User: The target is the DUF771 domain-containing protein: MSEWWSTKDVVKRYKHDMRWLKKNILEKPEFMEILRYRMVMYAGDGGKDWTFEPVKFSEFMRNYFPEIAKGIGE

The starting antibody Fv, numbered sequentially along each chain, is: VH: QITLKESGPTLVKPTQTLTLTCTFSGFSLSTAGVLVSWIRQPPGKALEWLALILPENFKFNNPSLKSRLTVTKDTSKNQVVLTMTNMDPVDTATYYCARGRSVAGLHYWGQGTLVTVSS VL: DIQMTQSPSSLSTSVGDRVTITCRASQGVSKALAWYQQKPGKAPKLLIYEVSKLQSGVASRFSGSGSGTDFTFTISSLQPEDVATYFCQQGFGLHDTFGQGTKLEIK

Folding the sequences together gives this model.
Amino acid sequence: MSEWWSTKDVVKRYKHDMRWLKKNILEKPEFMEILRYRMVMYAGDGGKDWTFEPVKFSEFMRNYFPEIAKGIGE
Amino acid sequence: QITLKESGPTLVKPTQTLTLTCTFSGFSLSTAGVLVSWIRQPPGKALEWLALILPENFKFNNPSLKSRLTVTKDTSKNQVVLTMTNMDPVDTATYYCARGRSVAGLHYWGQGTLVTVSS
Amino acid sequence: DIQMTQSPSSLSTSVGDRVTITCRASQGVSKALAWYQQKPGKAPKLLIYEVSKLQSGVASRFSGSGSGTDFTFTISSLQPEDVATYFCQQGFGLHDTFGQGTKLEIK
């Protein structure tokens, strides 16, 4: 689990708070089937806090949410 | 009704490249959440995970074999292809393709194909 | 990478007995843990996923439990058709790992 991103890292990188990220991305059923266990440790799945695998999660964000992945689609 | 079938050579010489194709019937590879995995098993030994592919071409490879493995998906043919370079006699095994979901469940398996690597 | 250690490597017991097989992960795998049954000459068959969830069509005598790094697979009352090799498998993070297997036989 070393070097996985924290919620603070993800919020800073993608410029949305965790409430927004959960509602629009992380807790959507279609995305959970890709993210859960592979790229994202969901809170309650064995840890206190959410953690994110940096390489694959950033790839996911670039593929599905390119405007957000570049730090606000301009 | 859902079936998977591995196809490719059963005999390969050392240093050659192995190409195996998994053909799917009864569902589409474009279905959301579908995970396709390749696993091998040397005769009488444990299962060894090789690689997997998720929607949007997310790929995960066994790090002990990483430079030797390529997995690609052709949705129009409903096929997944495994390529493994520089084959060696220790790579002799039954090769399986399997379908599942990202939560670590491989529900559908092909029958497997034995690949023998010898001169 | 996460190592999966199964115990025992082989087991011989009687019809009707309770069978217990364990897997230990070298680090936490959350709930990304499955159990498979493999009979000679056949592909593996999924029995349990997410630690304790029974796959559709699988007999209720099979069960799984555990958390974190320590996981247990149980057959409540062994039947003749349960002779097989059993594997655990973790699917957490970037790389999947199978246990080395447990060969189950009937006396």

Expert: All structures and binding effects described here come from computational prediction, not from laboratory measurement.

User: Is light-chain F92V a gain, a loss or neutral for binding?

Expert: Neutral, by prediction. In CDR-L3, F92 lies against target M1, W4, Y37 and M41, while the smaller valine reaches only M41. The ring's extra contacts appear dispensable. The starting design remains the baseline for the next step.

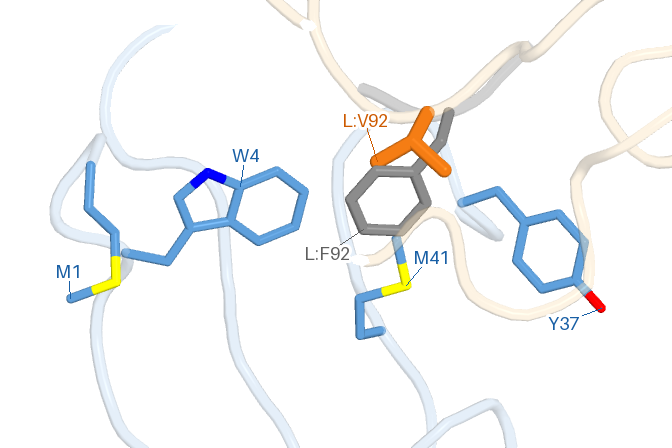
Light-chain F92V, with the old side chain in gray, the new one in orange, and target M1, W4, Y37 and M41 in blue. Each close-up shows one of several predicted models, with close polar atoms joined by dashes; the text follows the consensus of the predictions, so the two can differ.

User: Assume heavy-chain A104R is introduced. Is binding predicted to drop?

Expert: No, it's predicted to rise, and A104R joins the baseline. Neither alanine nor arginine makes a lasting target contact from this CDR-H3 position, so the contacts don't explain the gain.

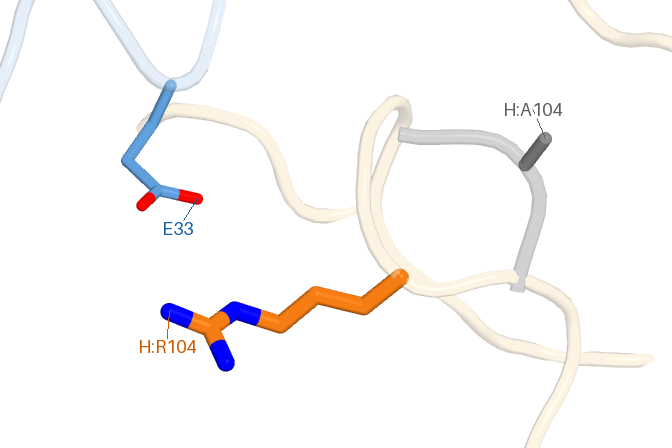
Heavy-chain A104R near target E33, with the old binder laid onto the new pose.

User: Relative to that baseline, does heavy-chain F60Y bind more tightly or more loosely?

Expert: Far more loosely in the prediction, so phenylalanine stays. This CDR-H2 ring rests against target R38 and K56, and tyrosine keeps only K56, although heavy-chain R101 picks up target E33. The added hydroxyl may fit poorly where a plain ring can lie along the hydrocarbon stems of arginine and lysine.

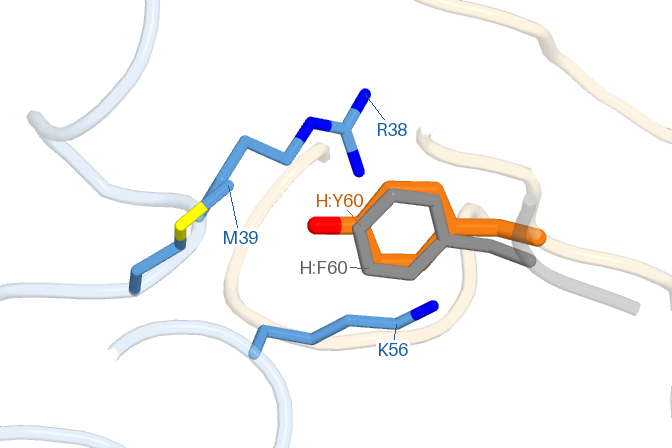
Heavy-chain F60Y with target R38, M39 and K56.

User: True or false: heavy-chain F58M weakens binding.

Expert: False, predicted binding strengthens, and F58M is kept. In CDR-H2, phenylalanine touches target I34, M39, E59, F60 and Y64. Methionine gives up I34 and Y64 and adds target K56, while the heavy-chain E56 backbone gains a hydrogen bond to target N63. A flexible hydrophobic side chain may let the loop settle better.

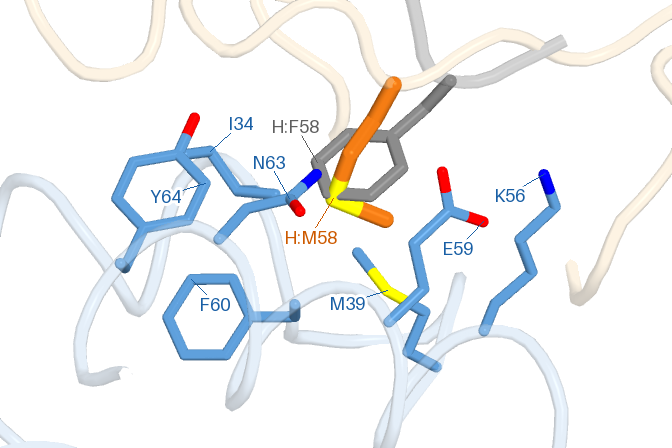
Heavy-chain F58M among target I34, M39, K56, E59, F60, N63 and Y64.

User: How would you label heavy-chain F60L with light-chain E50Q: gain, loss or neutral?

Expert: A predicted loss, and neither is kept. Leucine holds target R38 and K56 but loses the M39 contact that phenylalanine has in this baseline. In CDR-L2, glutamine still touches target Y37, without glutamate's hydrogen bond. Heavy-chain M58 also leaves target K56, and new heavy-chain contacts with target I34 and E33 don't make up the difference. Either mutation could be responsible.

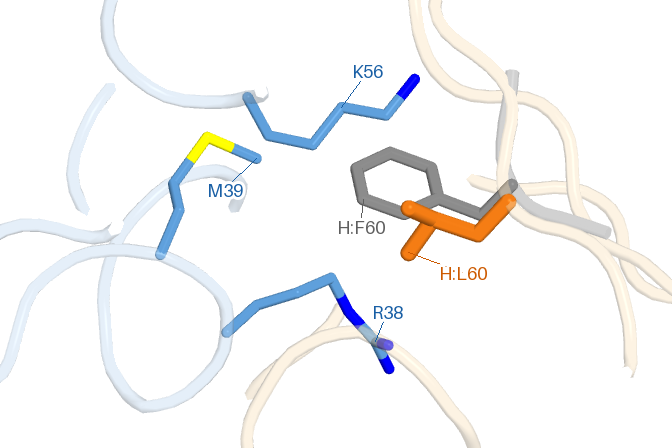
Heavy-chain F60L beside target R38, M39 and K56.

User: Suppose the next step is light-chain H95Q. Is binding expected to fall?

Expert: No, it's expected to stay level. Neither residue at this CDR-L3 position steadily engages the target, which probably explains the indifference. The baseline keeps histidine.

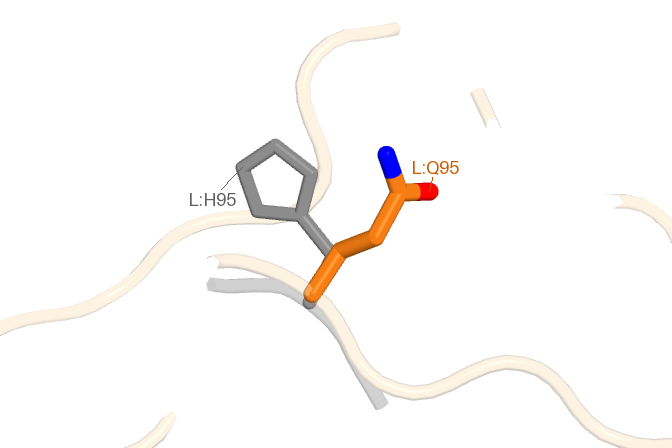
Light-chain H95Q, with no target residue close enough to draw.

User: Do heavy-chain P55L and E56K together make a tighter or a looser binder?

Expert: Neither, modelled affinity roughly matches the baseline, which stays as it is. In CDR-H2, proline only grazes target Y64, whereas leucine rests on it and hydrogen bonds to it through the backbone. Lysine preserves glutamate's backbone bond to target N63 and its Y64 contact, and adds packing against N63. The extra contacts bring no evident benefit.

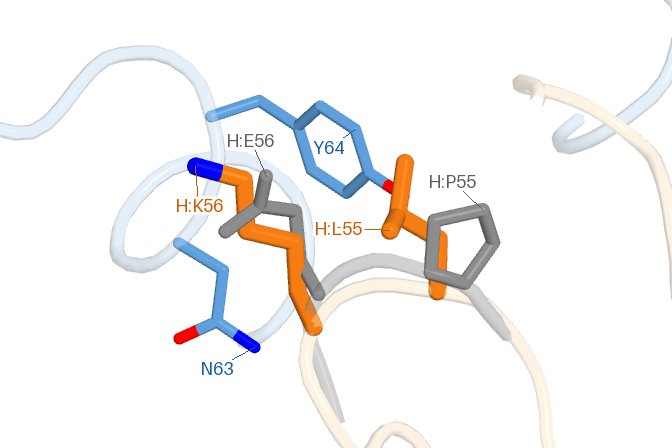
Heavy-chain P55L and E56K with target N63 and Y64.

User: True or false: heavy-chain F60Y weakens the current baseline, which carries F58M.

Expert: True, predicted binding becomes much weaker, and the mutation is dropped. Tyrosine keeps target K56 and hydrogen bonds to target E59, but loses R38 and M39. Neighboring heavy-chain E56 and K59 lose their backbone bonds to target N63 and K56. This suggests that accommodating the hydroxyl disturbs CDR-H2.

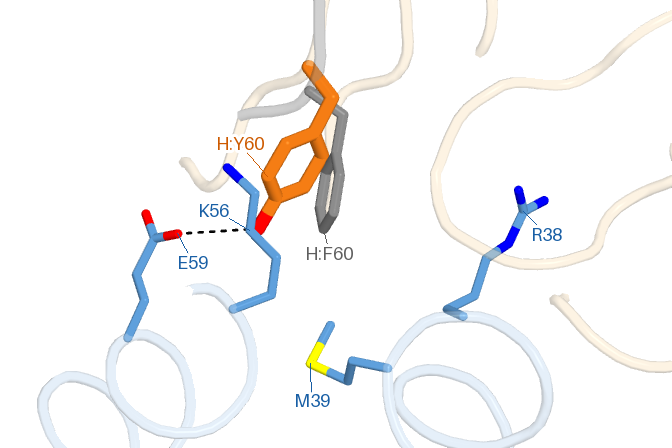
Heavy-chain F60Y with target R38, M39, K56 and E59.

User: Gain, loss or neutral: heavy-chain S102W plus light-chain L94Y?

Expert: A large predicted loss, so both are discarded. In the baseline, S102 in CDR-H3 hydrogen bonds to target R38, and L94 in CDR-L3 touches target E53 and K56. The variant can't be placed reliably on the target, so its contacts are unknown. Crowding by either bulky ring is plausible.

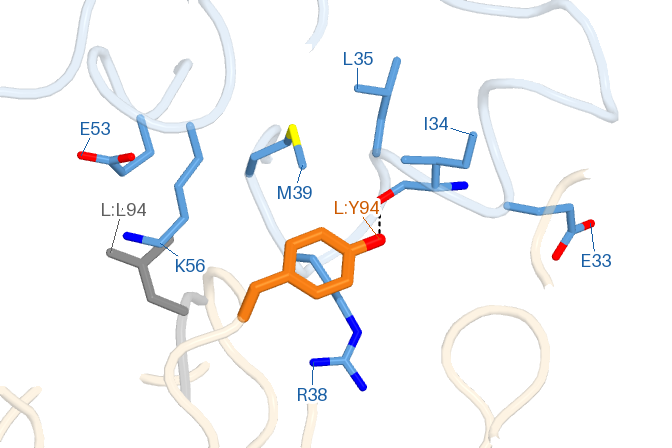
Light-chain L94Y with target E33, I34, L35, R38, M39, E53 and K56.

User: If heavy-chain E56R and S102G are introduced, does predicted binding drop?

Expert: No, it rises, and both enter the baseline. Arginine retains the backbone bond to target N63 and the contact with Y64, and also lies along N63 and hydrogen bonds to its backbone. Glycine gives up serine's bond to target R38 and just brushes target E33. Arginine's reach or glycine's flexibility could help, but this step doesn't separate them.

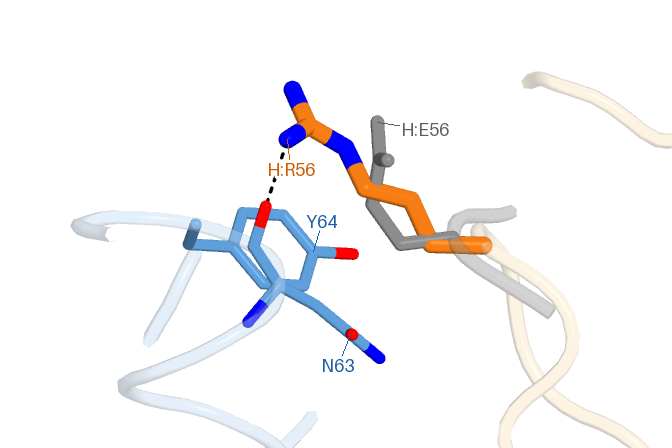
Heavy-chain E56R beside target N63 and Y64.

User: Against the updated baseline, is a variant with light-chain G91D and G93Q tighter or looser?

Expert: Much looser, as modelled, so both CDR-L3 glycines stay. G91 only skims target Y37 and R38, while aspartate forms a salt bridge with R38. Glutamine keeps G93's backbone bond to target Y37 and adds contacts with target W4 and K56. However, heavy-chain M58, K59 and F60 lose their respective contacts with target M39, K56 and R38. Added side chains here may shift the antibody at CDR-H2's expense.

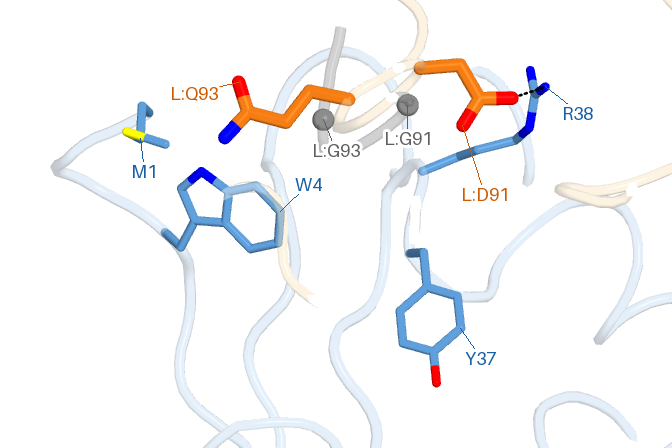
Light-chain G91D and G93Q with target M1, W4, Y37 and R38.

User: True or false: heavy-chain F60Y with light-chain S30N makes a weaker binder.

Expert: True, it's predicted to be far weaker, and neither carries forward. In CDR-L1, asparagine reproduces serine's contacts with target Y37, M41 and the D45 backbone. Tyrosine again trades target R38 for a bond to E59, and heavy-chain M58 and K59 lose target M39 and K56, respectively. F60Y is the likelier cause, given its effect alone.

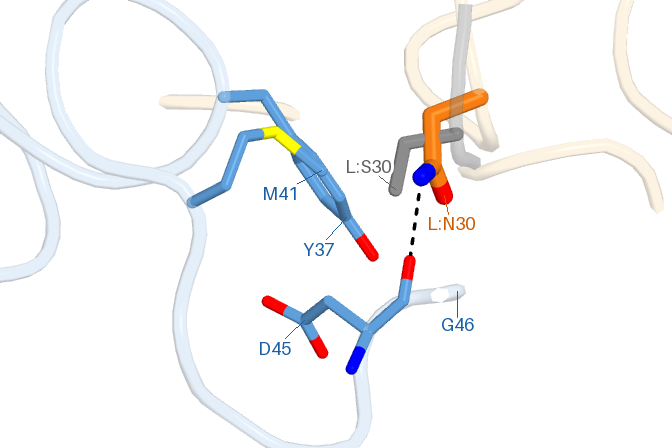
Light-chain S30N near target Y37, M41, D45 and G46.

User: Does heavy-chain M58L count as a gain, a loss or neutral?

Expert: Neutral in the prediction, and methionine stays. Leucine keeps target E59 and F60 but misses M39, while the heavy-chain P55 backbone gains a bond to target Y64. Another medium-sized hydrophobic residue seems to serve about equally well.

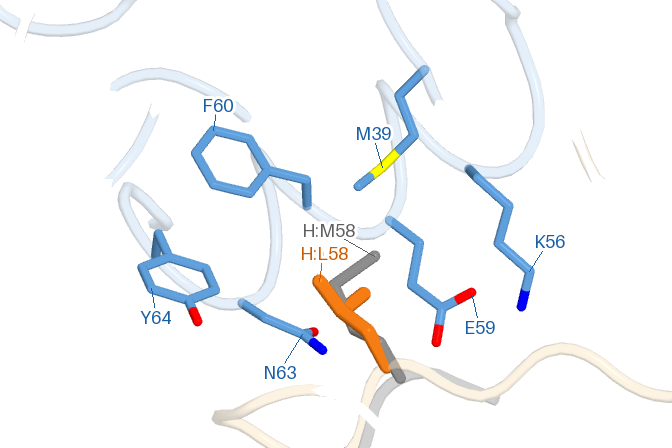
Heavy-chain M58L among target M39, K56, E59, F60, N63 and Y64.

User: Assume heavy-chain G33V and M58Y go in together. Is a drop in binding expected?

Expert: Yes, a steep drop is predicted, so the baseline stands. In CDR-H1, glycine hardly meets target E33 and I34, while valine presses against both and E30. Tyrosine keeps methionine's partners, adds target I34 and Y64, and hydrogen bonds to the backbone of target E59 and F60. These richer contacts don't explain the loss, though either larger residue might strain the fit.

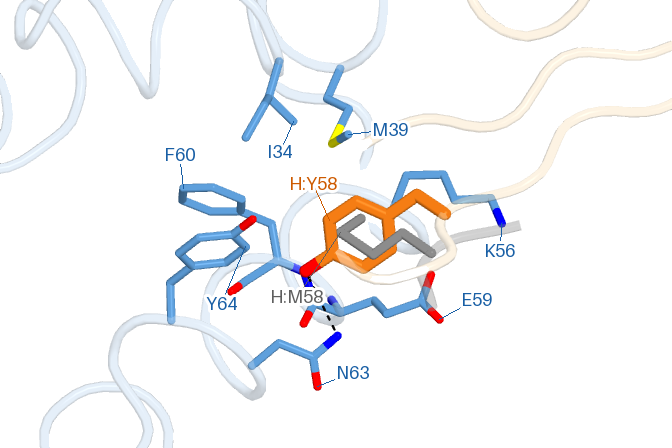
Heavy-chain M58Y among target I34, M39, K56, E59, F60, N63 and Y64.

User: With heavy-chain K59L and F60D, is binding tighter or looser than the baseline's?

Expert: Far looser, by prediction, and both are set aside. Leucine preserves lysine's backbone bond to target K56, but aspartate keeps neither of phenylalanine's contacts with target R38 and K56. Heavy-chain R101 also loses target E33, and light-chain F92 loses target Y37. Although F60D isn't isolated, this suggests that opposite charge can't replace nonpolar packing here.

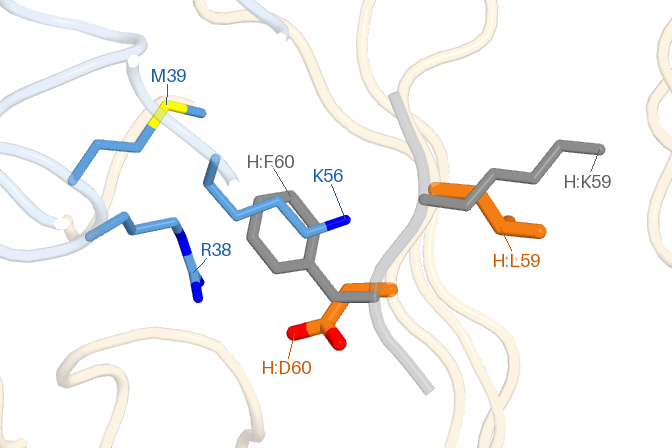
Heavy-chain K59L and F60D with target R38, M39 and K56.

User: True or false: heavy-chain R101F reduces binding.

Expert: False, computed binding barely shifts, and arginine stays. Its salt bridge from CDR-H3 to target E33 gives way to ring packing on the same residue. Heavy-chain R104 now forms a salt bridge with E33, which may compensate.

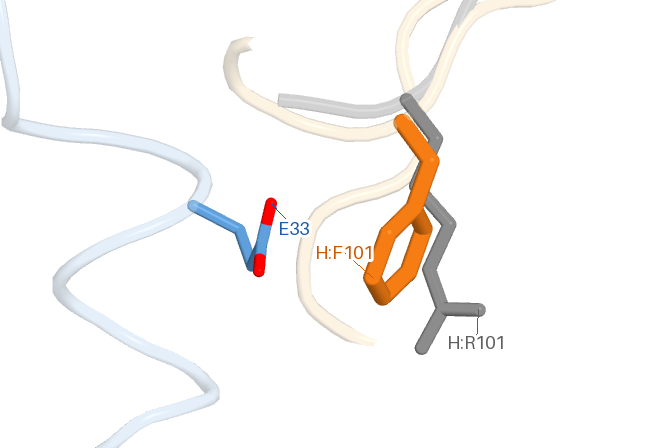
Heavy-chain R101F beside target E33.

User: Which label fits light-chain K31W with G93Y: gain, loss or neutral?

Expert: Loss, predicted to be large, and neither is adopted. In the baseline, K31 in CDR-L1 leans on target Y37, and G93 bonds to Y37 backbone to backbone. No trustworthy arrangement emerges for the variant. Large aromatics may not fit around Y37, but there are no contacts to confirm that.

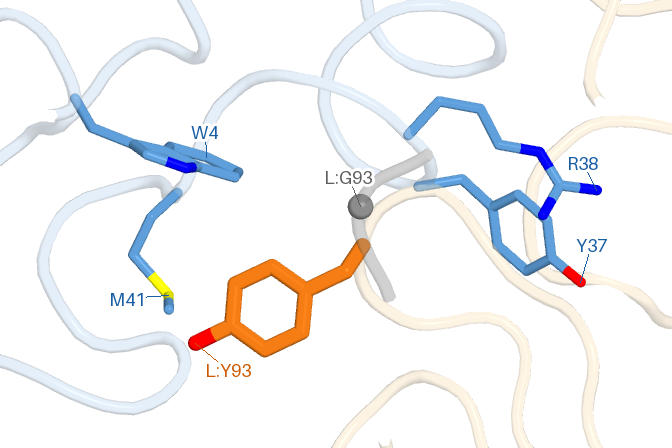
Light-chain G93Y with target W4, Y37, R38 and M41.

User: Which design comes out best overall?

Expert: The one carrying heavy-chain E56R, F58M, S102G and A104R, with the light chain unchanged. It is predicted to bind far better than the start, and its interface is modelled with confidence.

Its sequence is: VH: QITLKESGPTLVKPTQTLTLTCTFSGFSLSTAGVLVSWIRQPPGKALEWLALILPRNMKFNNPSLKSRLTVTKDTSKNQVVLTMTNMDPVDTATYYCARGRGVRGLHYWGQGTLVTVSS VL: DIQMTQSPSSLSTSVGDRVTITCRASQGVSKALAWYQQKPGKAPKLLIYEVSKLQSGVASRFSGSGSGTDFTFTISSLQPEDVATYFCQQGFGLHDTFGQGTKLEIK

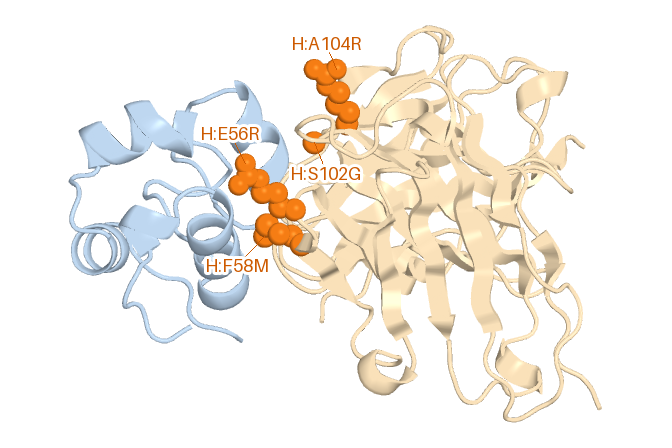
The whole final complex, with the target in pale blue, the binder in pale orange and side chains that differ from the start as orange spheres.

User: What does this target want from a binder?

Expert: In the heavy chain, the predictions favor phenylalanine at 60 against target R38 and K56, methionine or leucine at 58 against target E59 and F60, and a backbone bond from 59 to target K56. They favor arginine at 56, beside target N63 and Y64, together with glycine at 102. Arginine at 104 helps without a clear contact, and position 101 accepts arginine or phenylalanine next to target E33.

In the light chain, the favored design surrounds target Y37 with S30, K31, A32, E50, F92 and the G93 backbone, though valine is tolerated at 92. L94 rests on target E53 and K56, and acidic D96 pairs with target R38.

The predictions argue most clearly against tyrosine at heavy-chain 60. On the less certain evidence of paired mutations, they also disfavor leucine or aspartate there, larger residues at light-chain G91 and G93 or heavy-chain G33, and bulky aromatics at light-chain 31 and 94 or heavy-chain 58 and 102. Preserving the fit of CDR-H2 appears to matter more than adding contacts.